# Nanobody mutations against a DUF1806 family protein

The target is a DUF1806 family protein from Staphylococcaceae: MGLKRIDEAEVQRLLDAHKNEPVYLYAEVTSGVYASHNDDTKFNAGTFVRNVQITYTEGTLKGGGNFEYRVGLKLDNDGWVYVTGLSHYTVEDGVFILHGIDHDGKLAAALEISREKLKK

Starting nanobody (both chains numbered sequentially): QVQLQESGGGLVQPGGSLRLSCAASGSVSRNNLMGWYRQTPGNQRELVATIAYDGSTSYADSLKGRFTISRENAENTVYLQMNSLKPEDTAIYYCKYFQVSRGMKESDYWGQGTQVTVSS

In silico complex, binder last:
């Protein structure tokens, strides 16, 4: 499968297909990391989650139309995973992958869900 | 290493049409987003249109309806059909190839640009 614009029905089906079982999560969101070199009013900030095992009971895709997509995962321990700024998806080697590609064509977010530990 | 070969620019009268082409070769991936940007002297490059591997498109609002982006995946080639051309469309048009992979790995490649001149 190649890179696709988020299809609401297909992405929601993929989220539902991974619920209620242990999965490995990758999540990375950057804000201002590259922009801080060009605008000193911006903060460099980022977050990383890799190979954390979770079980979510509810996965929800929100957004669409003129808005970027967001994913919320409600965990079985009352926790939440929430990633915004998503625009594209693919499935690669059994890994469900969402990417946030901004209007300047730069990668700003990634969310990966896998039944197997993510290789690196 | 991805190489881009652009063609199709030139001189055209107002109201005329041109079709730009950009062929990607080398280490291409299905996880790509291709597009066209344009630049006038003294200004930043601006987005014209993008197309994902599945054919889903995005356009700059001001160009909606006059320009159409399409792609042929068998040849890794993207096209920009420009209709009803106006003098303000005069610019250097750049092809961009953007590729993502697992995690936050990304790369982009730019063509050398092709001149489009709309003049009577």
């Amino acid at each position: 499968m190649g890179l696709k614009r988020i299809d609401e029905a297909e992405v929601q089906r993929l989220l539902d297909a991974h619920k209620n079982e242990p999965v490995y999560l990758y999540a990375e969101v950057t804000s201002g990391v590259y922009a801080s070199h060009n605008d000193d009013t911006k903060f460099n900030a980022g977050t990383f989650v890799r190979n954390v095992q979770i079980t979510y009971t509810e996965g929800t895709l929100k957004g669409g139309g003129n808005f970027e997509y967001r994913v919320g995962l409600k965990l079985d321990n009352d926790g939440w995973v929430y990633v915004t700024g998503l625009s594209h998806y693919t499935v690669e080697d059994g890994v469900f992958i969402l990417h946030g590609i901004d209007h300047d064509g730069k990668l700003a977010a990634a969310l990966e869900i896998s039944r197997e530990k993510l290789k690196k | 290493q991805v190489q881009l070969q652009e063609s199709g620019g030139g001189l055209v009268q107002p109201g005329g049409s041109l079709r730009l082409s950009c062929a990607a070769s080398g280490s291409v991936s299905r996880n790509n987003l291709m597009g066209w940007y344009r630049q006038t002297p003294g200004n930043q490059r601006e987005l014209v249109a993008t197309i994902a591997y599945d054919g889903s498109t995005s356009y700059a609002d001001s160009l909606k309806g006059r320009f159409t982006i399409s792609r042929e995946n068998a040849e890794n080639t993207v096209y920009l059909q420009m209709n009803s051309l106006k003098p303000e469309d005069t610019a250097i048009y750049y092809c961009k190839y953007f590729q993502v992979s697992r995690g936050m790995k990304e790369s982009d490649y730019w063509g050398q640009g092709t001149q489009v001149t709309v003049s009577s």

Every structure and outcome here is predicted, and none comes from measurement.

## R102L

How would you characterise the binding outcome of R102L relative to the starting design?

Prediction: Greatly impaired binding. In CDR3, binder R102 rests against target V95, I97 and E112, forming a salt bridge with the last. Leucine cannot pair with that charge, which may explain why the variant has no reliable pose. The starting design remains the best design so far.

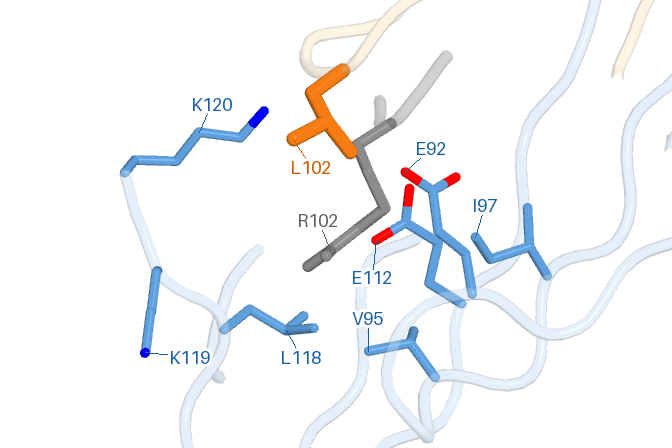
R102L overlaid on the earlier pose near target V95, I97 and E112, with the old side chain gray, the new one orange and target residues blue. Here and below, any dashes link polar atoms that lie close in one sampled model; the discussion ignores those that don't recur across predictions.

## N32Y, Y53G and K96R

What verdict would you give N32Y, Y53G and K96R together?

Prediction: Unfavourable; binding goes down. Originally, binder N32 grazes target L3, Y53 contacts target G2 and L3, and K96 hydrogen-bonds to the target backbone at D104 and G105. The variant's placement is uncertain, and no single mutation can be blamed.

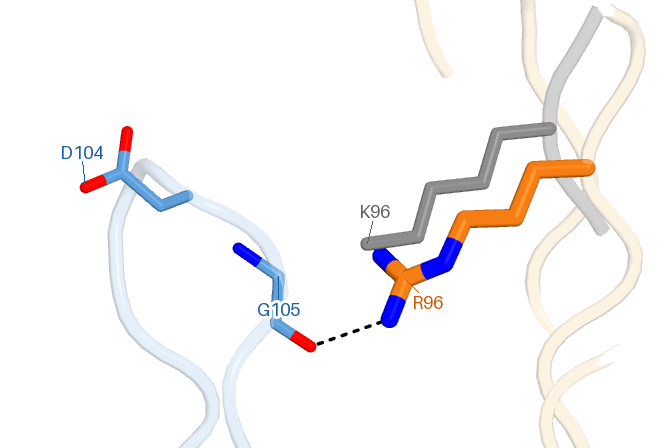
K96R beside target D104 and G105.

## R30Y

How does R30Y affect affinity for the target?

Prediction: Affinity decreases sharply. Binder R30, in CDR1, shares a backbone-to-backbone hydrogen bond with target L3. Tyrosine could in principle keep that bond, so this contact does not explain why the variant lacks a dependable pose.

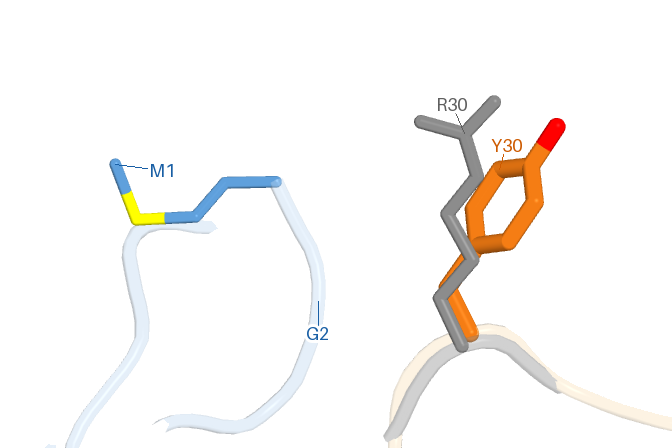
R30Y beside target M1 and G2.

## S101G and M104F

Is binding lower or higher after S101G and M104F?

Prediction: Much lower. Binder S101 only brushes target H99, whereas M104 lies against target E28 and L107 through A110. A rigid ring might fit differently from flexible methionine, but the new contacts are unresolved and neither mutation is isolated.

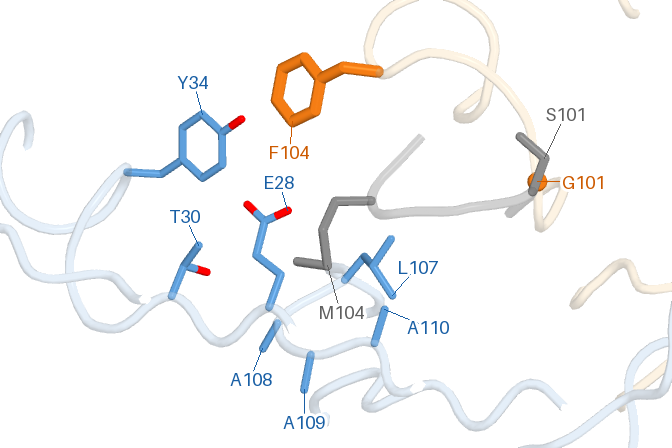
M104F and S101G overlaid on the earlier pose, near target E28 and L107 through A110.

## L33D

How would you characterise binding after L33D?

Prediction: Severely impaired, with no trustworthy pose. Binder L33 lightly touches target L3, H88 and I101. Aspartate probably pays a penalty for bringing a charge into this largely nonpolar patch.

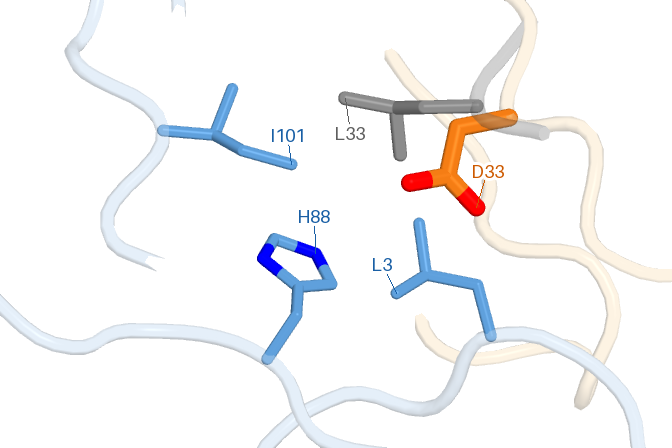
L33D overlaid on the earlier pose, near target L3, H88 and I101.

## R102E, G103R and E106Y

What is your verdict on R102E, G103R and E106Y?

Prediction: Very unfavourable; binding drops steeply. Binder R102 and the G103 backbone both engage target E112, while binder E106 contacts target L107. Glutamate at 102 could repel target E112, although three simultaneous mutations and an uncertain pose leave the cause open.

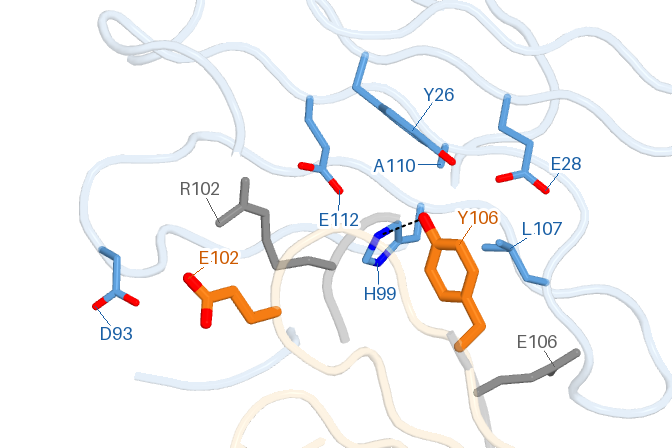
R102E and E106Y with target residues including L107 and E112.

## S101N and K105N

What effect do S101N and K105N have on affinity?

Prediction: Affinity decreases. Binder S101 and K105 merely skim target H99 and L107, respectively. The variant cannot be placed reliably, and such faint contacts do not account for the loss.

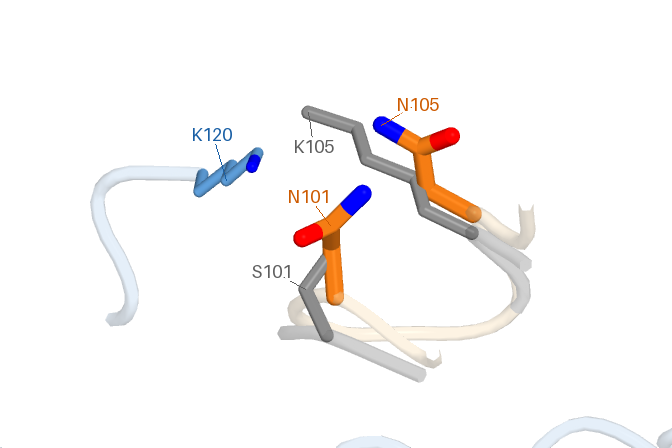
S101N and K105N with target K120.

## L33I and A52L

Is binding lower or higher after L33I and A52L?

Prediction: Higher. Glancing contacts become real packing: binder I33 meets target L3 and I101, and L52, in CDR2, meets target K4, R5 and H88. Binder N31 also settles against target L3 and S56 hydrogen-bonds to target R5, while binder Y53 loses its contacts. Together, the new nonpolar side chains probably fill this surface better. Both are carried forward as the best design so far.

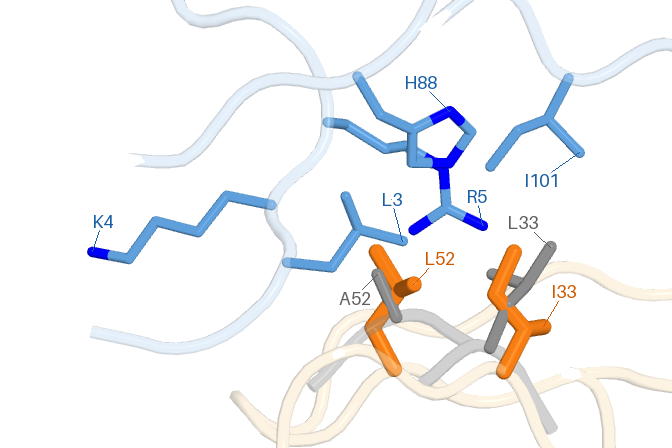
A52L and L33I with target L3, K4, R5, H88 and I101.

## S58D, S101G and D108E

How would you characterise the outcome of adding S58D, S101G and D108E?

Prediction: Improved binding. Binder positions 58 and 101 still only graze target R5 and H99, respectively, and 108 still has no steady contact. Binder S56 loses its bond to target R5, and R102 its packing against target I97. The contacts do not explain the gain, but all three mutations join the best design so far.

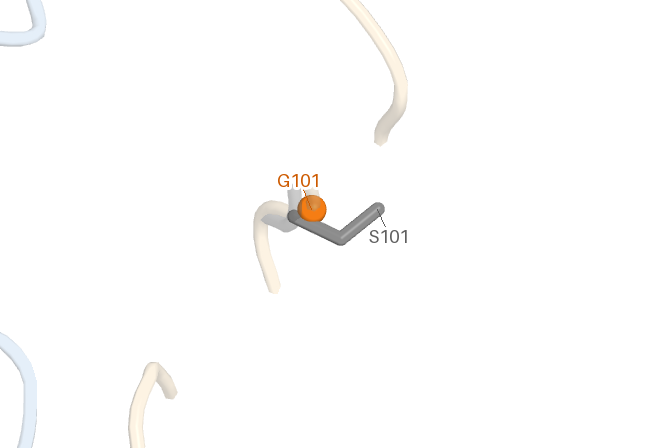
S101G, with no target residue close enough to draw.

## R30F, R102W and M104Y

What verdict would you give R30F, R102W and M104Y?

Prediction: Strongly unfavourable; binding falls far. Aromatic rings replace binder residues that contact target L3, E112 and the L107 to A110 stretch, and no convincing pose emerges. Losing the charge of R102 plausibly contributes, as with R102L.

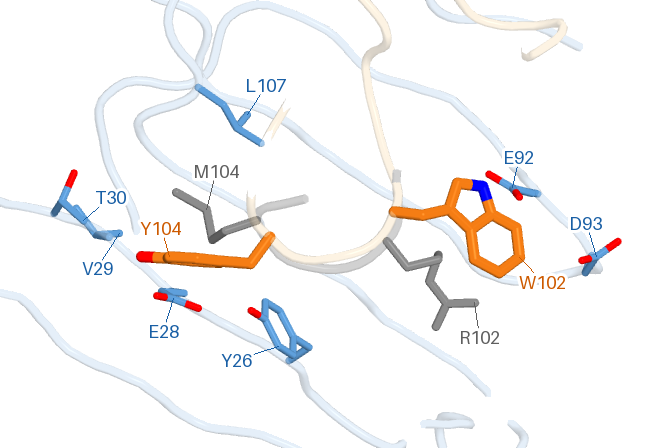
M104Y and R102W overlaid on the earlier pose, near target Y26, E28, E92 and L107.

## S56N, R102Y and G103A

How do S56N, R102Y and G103A affect affinity?

Prediction: Affinity decreases greatly. Beforehand, binder S56 just reaches target R5, while R102 and G103 hold target E112. The new arrangement is uncertain; the missing arginine is again a suspect, though not isolated here.

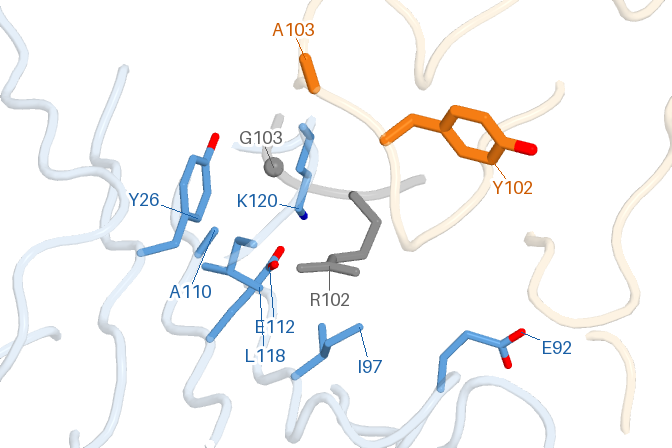
R102Y and G103A with target residues including Y26, I97 and E112.

## N32Q, L52Q and F98T

Is binding lower or higher after N32Q, L52Q and F98T?

Prediction: Far lower. Binder position 32 still brushes target L3. Binder Q52 gains hydrogen bonds to target L3, R5 and H88 but keeps only leucine's packing against R5. Binder F98 covers target I101 and G105, whereas threonine scarcely reaches G105. The new polar bonds apparently fail to repay the lost packing.

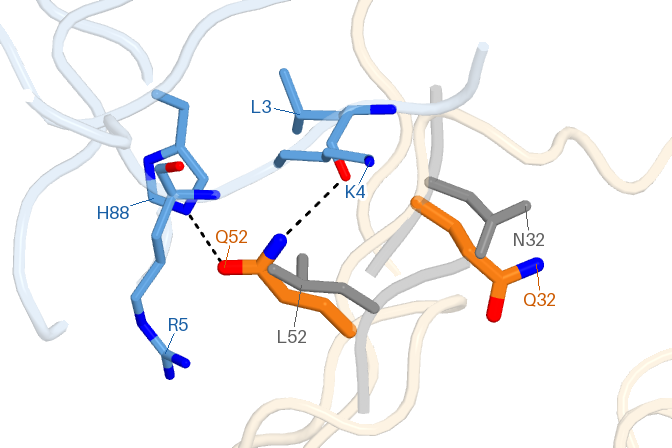
L52Q and N32Q with target L3, K4, R5 and H88.

## F98L, G103M and M104F

How would you characterise binding after F98L, G103M and M104F?

Prediction: Essentially unchanged. Binder L98 keeps target I101 but loses G105. Binder M103 adds packing against target Y26, R50 and L118 through K120, and F104 extends the old contacts to target Y26, T30 and E112. Meanwhile, binder R102 switches its salt bridge from target E112 to D93. Gains and losses may cancel, so phenylalanine at 104 is tolerated in this setting. The variant is not kept.

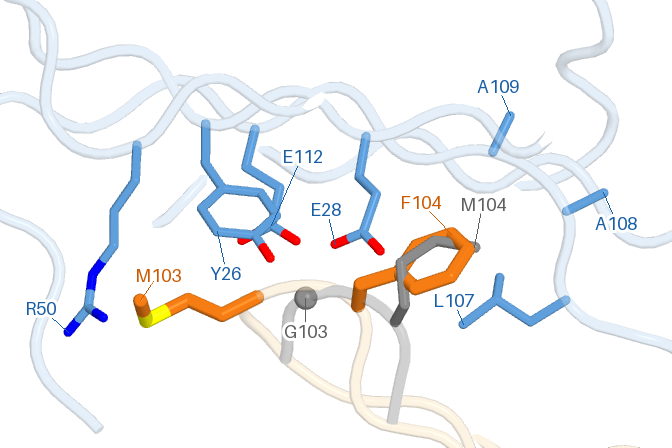
M104F and G103M with target residues including Y26, E28, R50 and E112.

## N32Q

What is your verdict on N32Q alone?

Prediction: Favourable; binding goes up. Glutamine, like asparagine, only grazes target L3. Elsewhere, binder D54 gains a salt bridge with target K4, and N31 stops packing against target L3, so the benefit may be indirect. This suggests that L52Q, F98T or both caused the earlier loss. N32Q joins the best design so far.

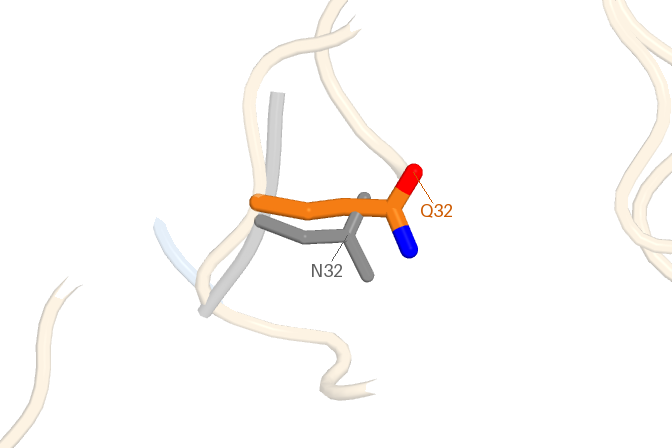
N32Q, with no target residue near enough to show.

## S56N

What effect does S56N have on affinity?

Prediction: No discernible effect. Binder S56 has no steady contact by now, and asparagine adds a hydrogen bond to target R5. That bond may simply replace one with water. Serine stays.

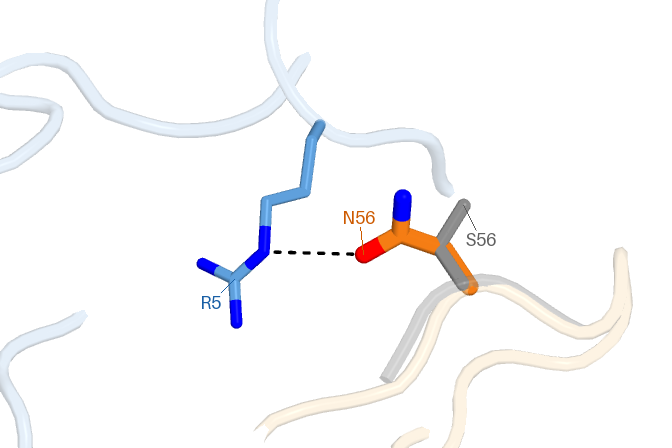
S56N beside target R5.

## S56N, T57P and Q99E

Is binding lower or higher after S56N, T57P and Q99E?

Prediction: Neither; essentially the same. The backbone bond from binder T57 to target R5 disappears, leaving N56 and P57 in faint contact with that arginine. Binder position 99 has no steady partner either way. None of these mutations is kept.

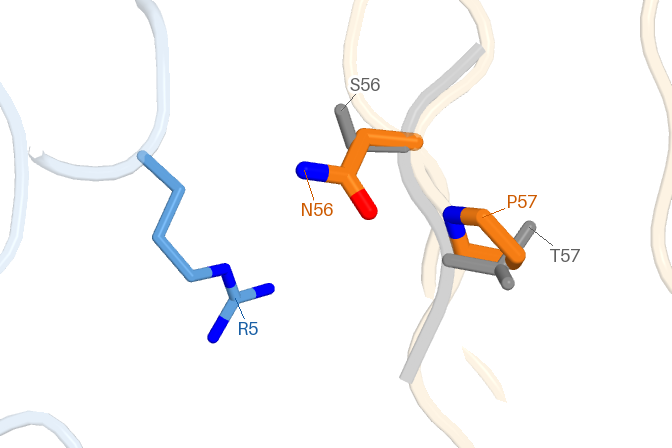
S56N and T57P beside target R5.

## F98M

How would you characterise the outcome of F98M?

Prediction: Binding is about unchanged. Methionine retains packing against target I101 and gives up G105, suggesting that nonpolar contact with I101 matters more. The binder keeps F98.

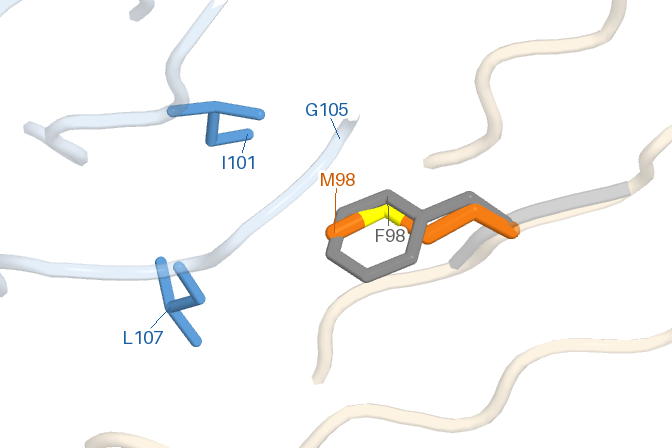
F98M with target I101, G105 and L107.

## L52I and G103D

What verdict would you give L52I and G103D?

Prediction: Highly unfavourable; binding goes down sharply. Binder I52 keeps target R5 but loses K4 and H88, and binder D54 loses its salt bridge. Binder D103 gains contacts with target Y26 and K120 and a salt bridge to target R50, yet sits near the like charge of target E112. Poorer packing, repulsion or both could be responsible.

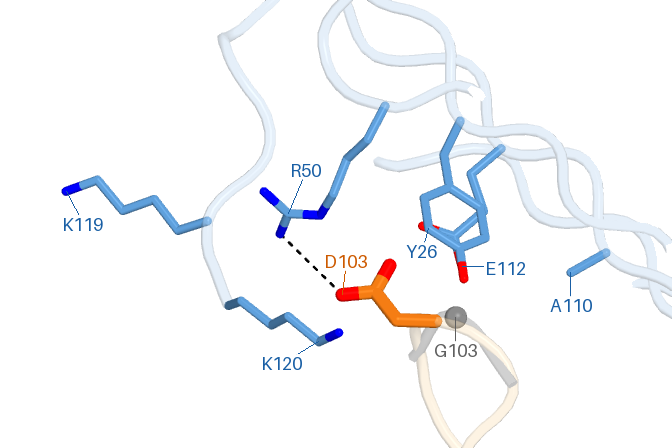
G103D with target residues including Y26, R50, E112 and K120.

## T57P

How does T57P alone affect affinity?

Prediction: No discernible effect. Proline preserves the backbone hydrogen bond to target R5, and binder S56 adds another. The threonine side chain seems to contribute little, and the mutation is not adopted.

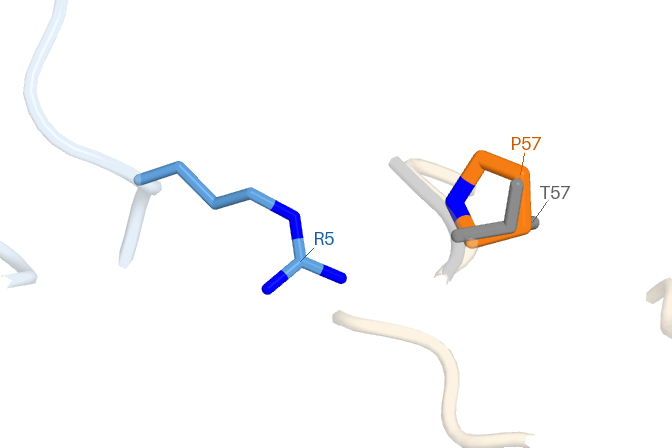
T57P beside target R5.

## The resulting design

The best design overall carries N32Q, L33I, A52L, S58D, S101G and D108E. Its interface is modelled with confidence, and it is predicted to bind far better than the starting nanobody.

Final sequence: QVQLQESGGGLVQPGGSLRLSCAASGSVSRNQIMGWYRQTPGNQRELVATILYDGSTDYADSLKGRFTISRENAENTVYLQMNSLKPEDTAIYYCKYFQVGRGMKESEYWGQGTQVTVSS

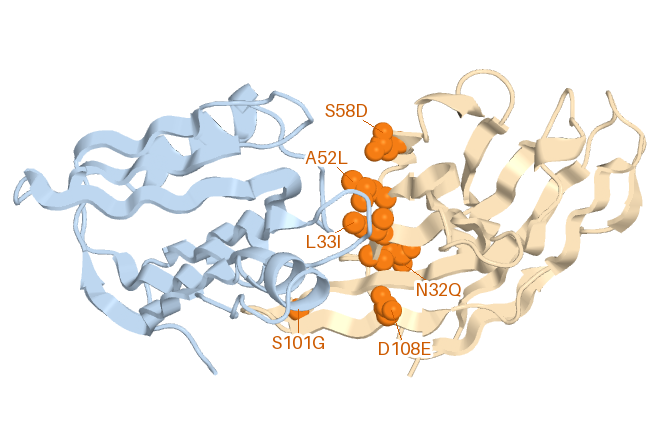
The whole final complex, with the target pale blue, the binder pale orange and side chains that differ from the start as orange spheres.

## What this target wants from a binder

In CDR3, the predictions favour arginine at 102, within reach of an acidic target residue, usually E112. Nonpolar side chains supply much of the rest: binder M104 along target L107 to A110, V100 against target L3, H99 and L107, and phenylalanine or methionine at 98 against target I101. The binder's G103 backbone and K96 add hydrogen bonds to target E112 and D104, respectively.

In CDR1 and CDR2, they favour I33 paired with L52, covering target L3, K4, R5, H88 and I101. Binder R30, N31, D54 and T57 surround this patch with polar contacts. Glutamine at 32 and the combination of D58, G101 and E108 are also favoured, despite little direct contact.

The predictions argue against replacing binder R102, or placing tyrosine at 30 or aspartate at 33. They also disfavour L52Q with F98T, and L52I with G103D, though only as tested in combination. Extra hydrogen bonds to target R5 bring no predicted gain on their own, and added polar contacts appear to be a poor trade for nonpolar packing.